Our target is PET54 from Saccharomyces cerevisiae: MKASSKAIKLVLDHLKSTGRVLGSVESGNSATISEKTASVNKQQQLQEKKPSVLQYRSYNPYLVKEDFLSILPENLYKKRGQFTNELDFQLMKVRDPKYFQFKDQYYLFFNDYNSLTEYIKLTKHSRINKIRVKMTPLAQPLPTLLTKLQRYSKNLYNAFRSSEQYFEGLNEKVDVSGEFTTNQLRSILDSVEEIENKSVLVWNIPTKLRSHDILNYFWFYNIRSSFKIYWDDEMKRNLRFISFENSHDAYRFKRNYHGLLAKELLTLSEKGDAADYSLEMDDSKILIEHLSE

Our starting design is a helical minibinder of 102 residues: SDEVRYLLERARFLLFYAQWLIRLAEYLADQGDYETAIELFNEALEILEKALDLLDQARKKAEELGDPSLAEKIRDLMKEAREKLEEAEELIQRAEQMLKEK

Here is the predicted structure of the unmutated complex.
């Protein structure tokens, strides 16, 4: 029996760290480094290897760049063309590299560390959606961060191309060699953003629909790649990655199908047979997450 | 070890799904769509109960293999999942109250 109402506030706080429960076992470096490295400016200047990245932990997956800009002082916000160039940052929603699931955190990538510290100073008493902002400099050194981002970027790129490349690449070693520069970081981020803009995650498309059935039914959407990332036969739940040739079709796909009952999709399919899908469908909704949103 | 890894991967997948359902349900409740929010919370409960069952199986297997450190980590995951399940039940009750009142 379950009965505690206070659990949802705590569950949301624990869900902020749930993506880290299994994932934090992966990284011993982050636990070891966290106490001192945020304030060592001389090492940053000498090595230029420490990333100018802020971490913001939030269970809310719907934050956009404007949410982080709007908490700057009003006079600086109104001069956004000039001032935002100096405090300009790239926002990234942090996702699990295997299932592409949100990990309850965002990265803000700044051009230099001075911009990062100024942002912290200007926002330390601010709130986003009534929650006090706690921006923490990422303690991880640049090589560690680049390795993590390259793992994610590679898996995402492989999924964008085909199911075969995604699954073959899951266990491939990511080799980050050579000089670790901010240009490499920006290149990874731009590549990730381009692919994420064209991609969705879809829960609960009926497992009977094969890849060619998906392509035939959704022919208006210019689908590039579609495959199941994972499925649980017992629970009859699955996660499908779908990428499109353009971002407009990705947004349009979510707009048109998010929340549709899975059985309704089968009745709209050319291959739909009432006997086939009425007996085997649950009442699950098709739920769609756009990777950029 | 392979069995434990398999059980943990299934549980991890289901925990991601339950967490995503809870986030969506809370967003909808904030928008006043309590009926849909309750449906999604109830699905999240079902998924969390299965994830807990898988974690318990993984814990038992880790104990059989003589790995108490792993079994303790799994118990911690189970505690977190139970807290999420309890919190989802309370959100359902609050959403039901809000739906009934207005």
């Amino acid at each position: 029996m379950k009965a505690s109402s206070k659990a949802i506030k705590l569950v949301l706080d624990h869900l902020k760290s749930t993506g880290r429960v299994l994932g934090s076992v992966e990284s011993g470096n982050s636990a070891t480094i966290s106490e001192k490295t945020a304030s060592v400016n001389k090492q940053q200047q000498l090595q230029e290897k420490k990333p100018s990245v802020l971490q913001y932990r939030s269970y809310n997956p719907y934050l956009v760049k404007e949410d982080f800009l709007s908490i700057l002082p009003e006079n600086l916000y109104k001069k956004r063309g000039q001032f935002t160039n100096e405090l300009d940052f790239q926002l990234m929603k942090v996702r699990d590299p295997k299932y592409f699931q949100f990990k309850d955190q965002y990265y803000l990538f700044f051009n230099d560390y001075n911009s990062l510290t100024e942002y912290i100073k200007l926002t330390k008493h601010s709130r986003i959606n009534k929650i006090r902002v706690k921006m923490t400099p990422l303690a991880q050194p640049l090589p560690t961060l680049l390795t993590k981002l390259q793992r994610y970027s590679k898996n995402l790129y492989n999924a964008f191309r085909s199911s075969e490349q995604y699954f073959e690449g899951l266990n491939e070693k990511v080799d980050v060699s050579g000089e670790f520069t901010t240009n490499q970081l920006r290149s990874i981020l731009d590549s990730v953003e381009e692919i994420e803009n064209k991609s969705v995650l879809v829960w609960n498309i009926p497992t009977k629909l094969r890849s060619h059935d998906i392509l035939n039914y959704f022919w208006f959407y210019n689908i590039r790649s579609s495959f199941k990332i994972y499925w649980d036969d017992e629970m009859k739940r699955n996660l499908r990655f779908i990428s499109f040739e353009n971002s407009h079709d990705a947004y349009r796909f979510k707009r048109n199908y998010h929340g549709l009952l899975a059985k309704e999709l089968l009745t709209l399919s050319e291959k739909g047979d009432a006997a086939d899908y009425s007996l085997e469908m649950d009442d699950s909704k098709i739920l769609i997450e756009h990777l950029s949103e | 070890s392979d069995e434990v890894r398999y059980l943990l991967e299934r549980a991890r997948f289901l925990l991601f799904y339950a967490q995503w359902l809870i986030r969506l349900a809370e967003y909808l409740a904030d928008q006043g769509d309590y009926e849909t929010a309750i449906e999604l919370f109830n699905e999240a409960l079902e998924i969390l109960e299965k994830a807990l069952d898988l974690l318990d199986q993984a814990r038992k297997k880790a104990e059989e293999l003589g790995d108490p450190s792993l079994a303790e980590k799994i118990r911690d995951l189970m505690k977190e999942a139970r807290e999420k399940l309890e919190e989802a039940e309370e959100l359902i009750q609050r959403a039901e109250q809000m739906l009934k009142e207005k």

The site is a patch of target strands bordered by loops. The binder's first helix lays F13, Y17 and W20 around target W203, while its second helix meets target E234, M235, R237 and K285. Every structure and every effect on binding here is computed, not measured. We compare each step with the incumbent, the best design so far.

## Step 1: Positions 87 and 98

We begin with E87→F + M98→K on helix 3, where neither residue steadily touches the target. This binder is predicted to stick about as well as the incumbent. The new side chains find no lasting partners either, so we keep the starting design.

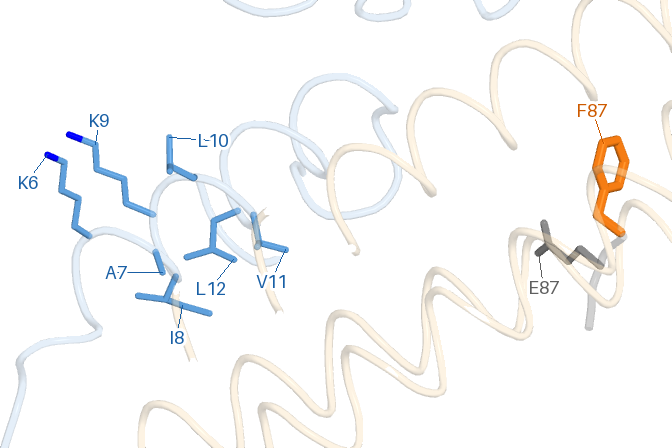
E87→F near target K6 through L12, with the old side chain gray, the new one orange and target residues blue. Dashes in these pictures mark polar contacts in a single prediction; a bond that most other predictions lack is treated as absent in the text.

## Step 2: Positions 24, 28 and 47

Next comes L24→F + L28→F + I47→F. On helix 1, L24 grazes target Y62, H258 and L287, and L28 has no steady partner; on helix 2, I47 brushes target M235 and R237. When modeled, the trio appears to enhance binding, and it becomes the incumbent.

F24 rests against target H258, L287 and I288, and F47 against M235 and R237, while F28 only skims the surface. Larger rings plausibly fill loose space, though we cannot credit any one of them.

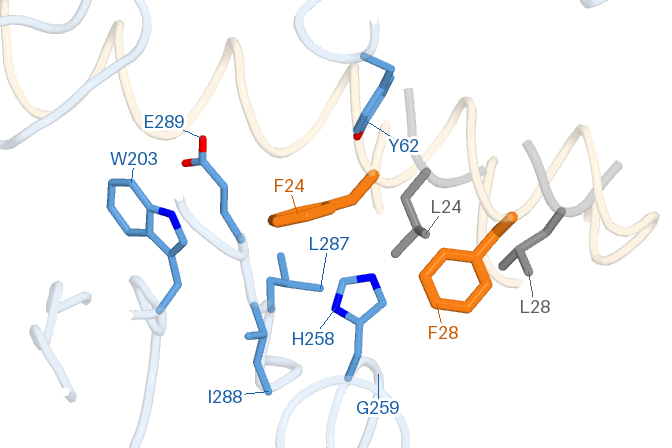
L24→F + L28→F with target Y62, H258, G259, L287 and I288.

## Step 3: Positions 17, 28 and 47

Now take Y17→F + F28→L + F47→I. Y17 lies on target W203 and hydrogen-bonds to N204 and R237; F28 and F47 sit as just described. The combination greatly weakens predicted binding and is dropped.

F17 still packs there, but has no hydroxyl to hydrogen-bond with. That is a likely cost, although L28 and I47 also lose contact.

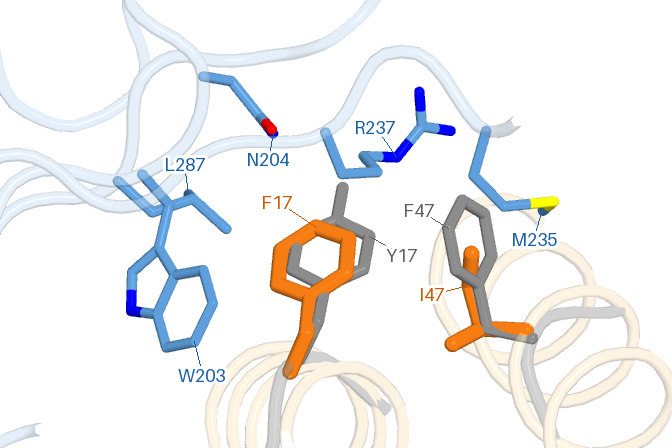
Y17→F + F47→I with target W203, N204, M235 and R237, the old binder overlaid on the new pose.

## Step 4: Positions 16, 19 and 28

In F16→L + Q19→K + F28→L, the outgoing F16 contacts target G23, Y99 and Q101, Q19 grazes L22 and Y59, and F28 skims H258 and G259. This binder is predicted to stick worse, so the incumbent stays.

K19 gains a salt bridge to target D104, but L16 keeps only Q101, and L28 has no steady contact. Leucine may lack the reach needed at 16, though its effect is not isolated.

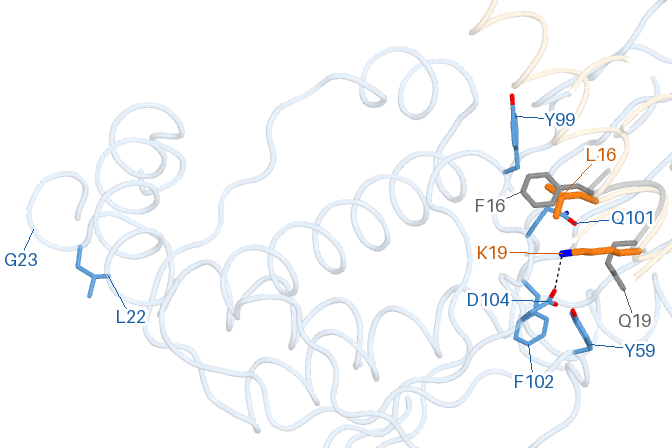
F16→L + Q19→K with target G23, Y99, Q101 and D104.

## Step 5: Position 98

Here we model M98→K alone. In the incumbent's pose, M98 leans on target S4, A7 and I8. The mutation appears to leave predicted binding unaffected and is not kept. Lysine gives up that packing, suggesting it contributes little.

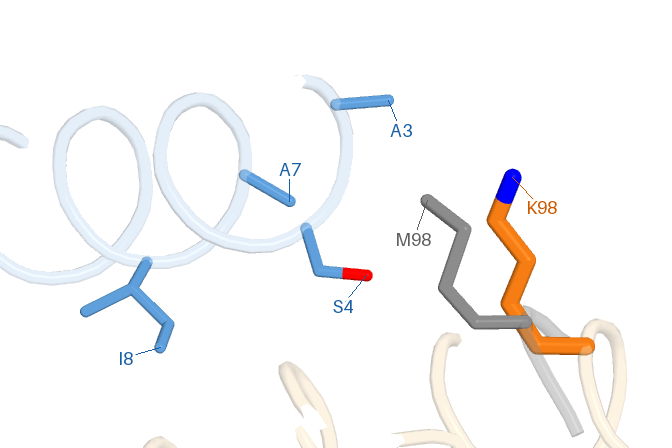
M98→K with target A3, S4, A7 and I8.

## Step 6: Positions 16, 28, 47 and 53

Consider F16→M + F28→L + F47→I + D53→K. F16 meets target G23, Y99 and Q101, F28 brushes H258 and G259, F47 covers M235 and R237, and D53 on helix 2 has no steady partner. Together the mutations strengthen predicted binding, and all carry forward.

M16 retains target Y99 and Q101, I47 packs against R237, and L28 and K53 stay free. As the pose shifts, binder W20 gains packing with target L287 and a hydrogen bond to E289, while salt bridges to target D96 and K98 disappear. Flexible methionine may let the helix settle better, but the credit belongs to the set.

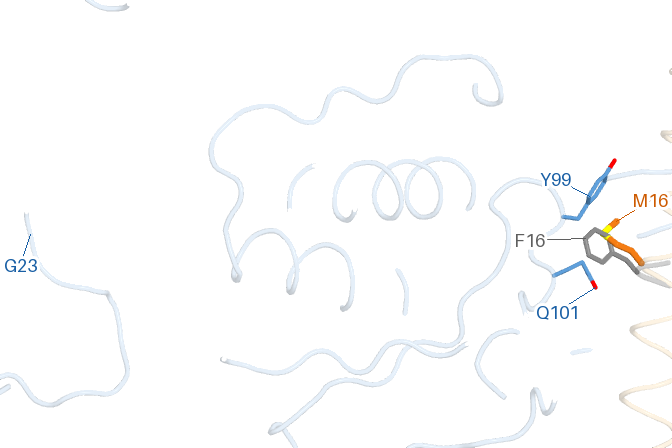
F16→M with target G23, Y99 and Q101.

## Step 7: Positions 27 and 53

We turn to Y27→W + K53→D. Y27, late in helix 1, rests on target Y62, while K53 is unengaged. This binder is predicted to stick slightly better and takes over.

W27 keeps the same partner, D53 has none, and binder K50 gains a salt bridge to target E234. Either that bridge or the broader ring could supply the small gain.

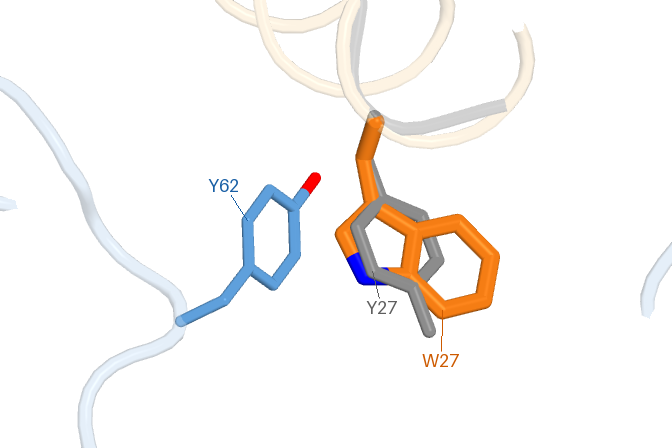
Y27→W with target Y62, the old binder overlaid on the new pose.

## Step 8: Positions 27 and 87

What about W27→Y + E87→Y? W27 lies against target Y62, and E87 just reaches target A3. The pair appears to leave modeled binding about the same, so the incumbent stands. Y27 still meets target Y62 and Y87 finds nothing steady; apparently either ring can serve at 27.

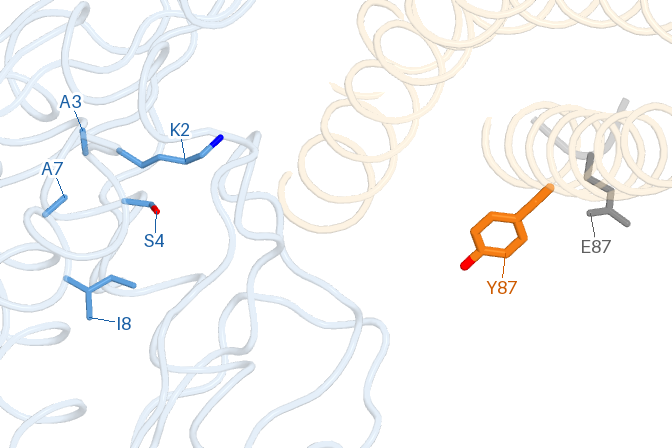
E87→Y with target A3, S4, A7 and I8.

## Step 9: Positions 12, 16 and 27

Next is R12→Y + M16→F + W27→Y. R12 hydrogen-bonds to target Y99 near the like-charged K98, M16 touches Y99 and Q101, and W27 touches Y62. These helix 1 mutations sharply weaken predicted binding and are discarded.

Y12 and F16 both pick up target I8, while Y27 loses Y62. Added bulk at 12 and 16 may push the helix out of its favored position.

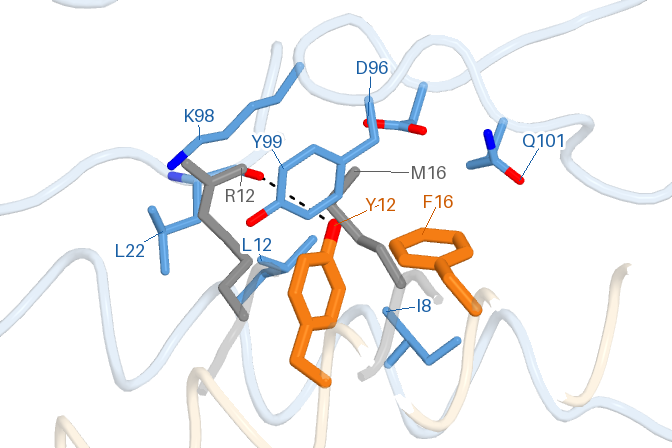
R12→Y + M16→F with target I8, L12, K98, Y99 and Q101.

## Step 10: Positions 12 and 27

With R12→K + W27→Y, we again replace the partners of target Y99 and Y62. This binder is expected to stick about as well as the incumbent, which stays.

Y27 holds target Y62, and K12 makes no lasting contact. Arginine's hydrogen bond thus seems dispensable, perhaps because repulsion from target K98 offsets it.

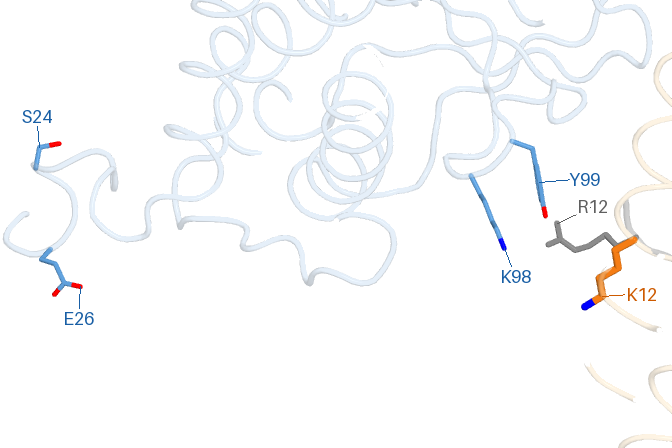
R12→K with target S24, E26, K98 and Y99.

## Step 11: Positions 16, 27 and 28

Now we model M16→F + W27→Q + L28→E. M16 sits on target Y99 and Q101, W27 on Y62, and L28 is free. Predicted binding is severely impaired, and we set the variant aside.

F16 adds target D96, Q27 hydrogen-bonds to Y62, and E28 stays free, while binder E39 loses its salt bridge to target K285. These contacts hardly explain so large a drop, but notice that step 9 also restores F16.

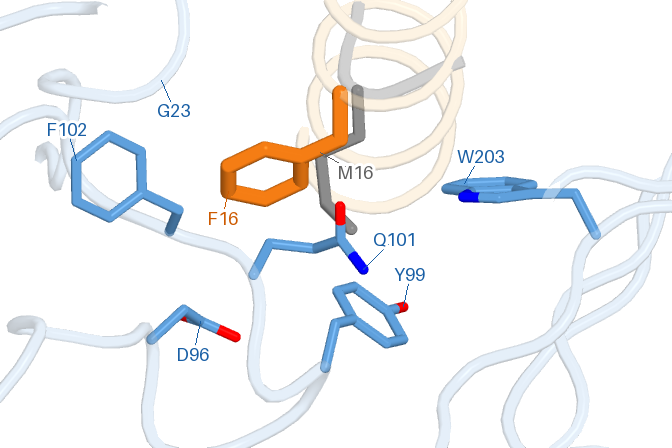
M16→F with target D96, Y99 and Q101, the old binder overlaid on the new pose.

## Step 12: Positions 27 and 84

W27→Y + K84→R changes the ring on target Y62 and a helix 3 lysine with no steady partner. It leaves computed binding essentially as is and is not adopted. Y27 preserves the packing and R84 remains unengaged, which probably explains the tie.

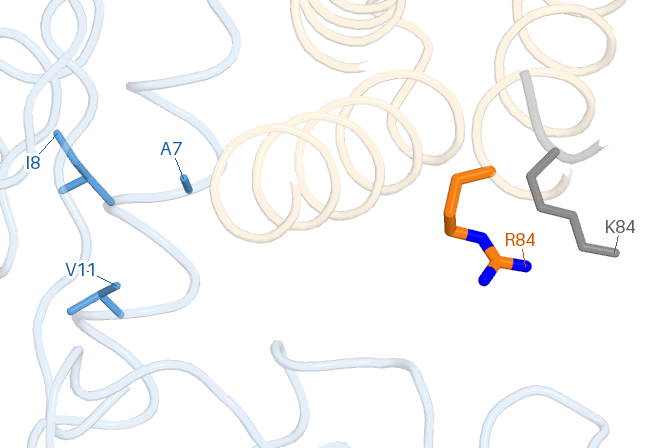
K84→R with target A7, I8 and V11.

## Step 13: Position 9

E9→D shortens an acid early in helix 1 that only grazes target Y230. The binder bearing it is predicted to stick slightly better, making it our incumbent. The pose shifts, but D9 grazes the same residue, so the contacts do not explain the gain.

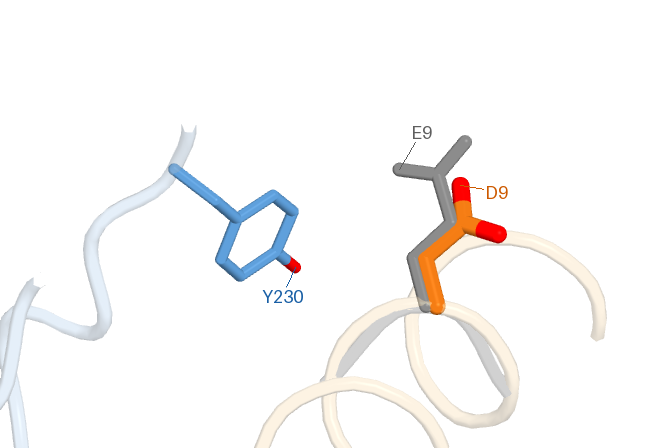
E9→D with target Y230, the old binder overlaid on the new pose.

## Step 14: Position 31

Q31→L replaces a residue at the far end of helix 1 that has no regular target contact. In the model it appears to impair binding, so Q31 stays.

L31 packs against target L10 and H14, and binder W27 also engages H14. Those additions do not explain the loss, but they show that extra contact outside the main site need not help.

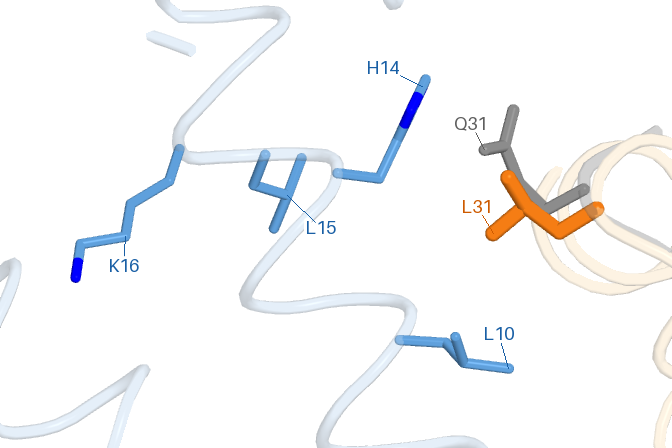
Q31→L with target L10, H14, L15 and K16.

## Step 15: Positions 9, 23 and 27

Take D9→E + R23→K + W27→Y. D9 brushes target Y230, R23 lies on P61 and pairs with D104, and W27 meets Y62. The set probably weakens predicted binding and is not kept.

E9 and Y27 keep their partners, and K23 retains target P61 and the D104 salt bridge while adding Y59. The contacts offer no clear cause; undoing earlier small gains may contribute.

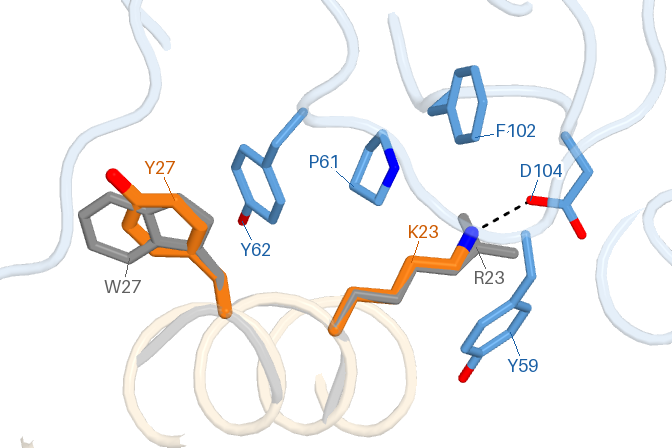
R23→K + W27→Y with target Y59, P61, Y62 and D104, the old binder overlaid on the new pose.

## Step 16: Positions 9, 27 and 94

D9→E + W27→Y + R94→E alters the same neighbors of target Y230 and Y62, plus an unengaged helix 3 arginine. The prediction is that this binder probably sticks worse, so the incumbent holds.

E9 packs against target Y230 and forms a salt bridge with K98, Y27 keeps Y62, and E94 stays free. Again the contacts give no reason, though the reversions shared with step 15 are suspects.

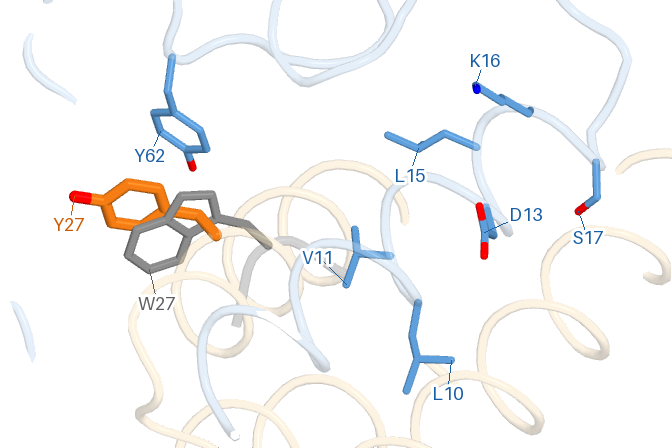
W27→Y with target Y62, L10, V11 and L15.

## Step 17: Positions 9, 20 and 27

Now consider D9→E + W20→F + W27→Y. D9 and W27 sit as before, while W20 packs against target W203 and L287 and hydrogen-bonds to E289. Modeled binding appears greatly impaired, and the variant is dropped.

E9 gains polar contacts with target K98 and Y99, and Y27 keeps Y62. F20 preserves the packing but lacks the indole NH that bonds to target E289. Since the same companion mutations give milder results in steps 15 and 16, losing tryptophan at 20 is the likely main cost.

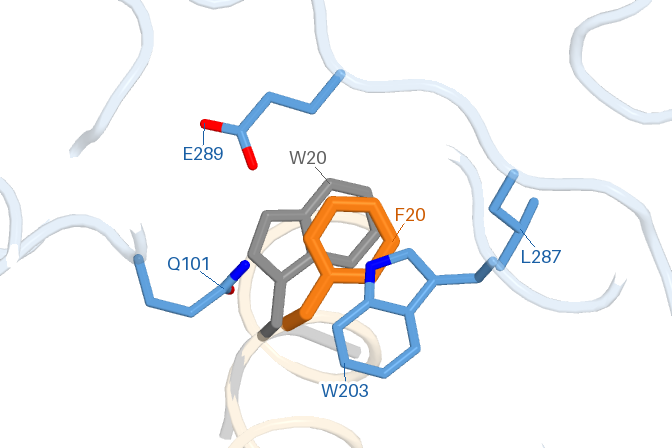
W20→F with target Q101, W203, L287 and E289, the old binder overlaid on the new pose.

## What the predictions favor

The best design comes from step 13 and is predicted to bind far better than the start. It carries E9→D + F16→M + L24→F + Y27→W: SDEVRYLLDRARFLLMYAQWLIRFAEWLADQGDYETAIELFNEALEILEKALDLLDQARKKAEELGDPSLAEKIRDLMKEAREKLEEAEELIQRAEQMLKEK

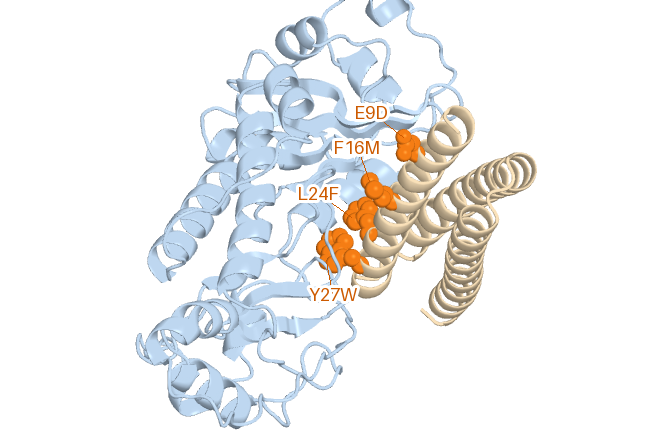
The final complex, with the target pale blue, the binder pale orange and side chains that differ from the start as orange spheres.

So what does PET54 want? In this confidently predicted interface, helix 1 carries most of the packing, with F13, Y17 and W20 around target W203. The predictions favor rings that also hydrogen-bond: tyrosine at 17 for target N204, and tryptophan at 20 for target E289. From combined mutations, they also lean toward flexible methionine at 16, phenylalanine at 24 against target H258, and an aromatic at 27 against target Y62. Aspartate has a slight edge at 9.

Around that center, the favored design keeps complementary charges, mostly untested here: binder R10 with target D232 and E234, R23 with target D104, E39 with target K285, E43 with target R237, and K50 with target E234.

The predictions give little reason to work on helix 3. They discourage leucine at 31, returning a bulky ring to 16, and stripping the hydrogen-bonding groups from 17 or 20.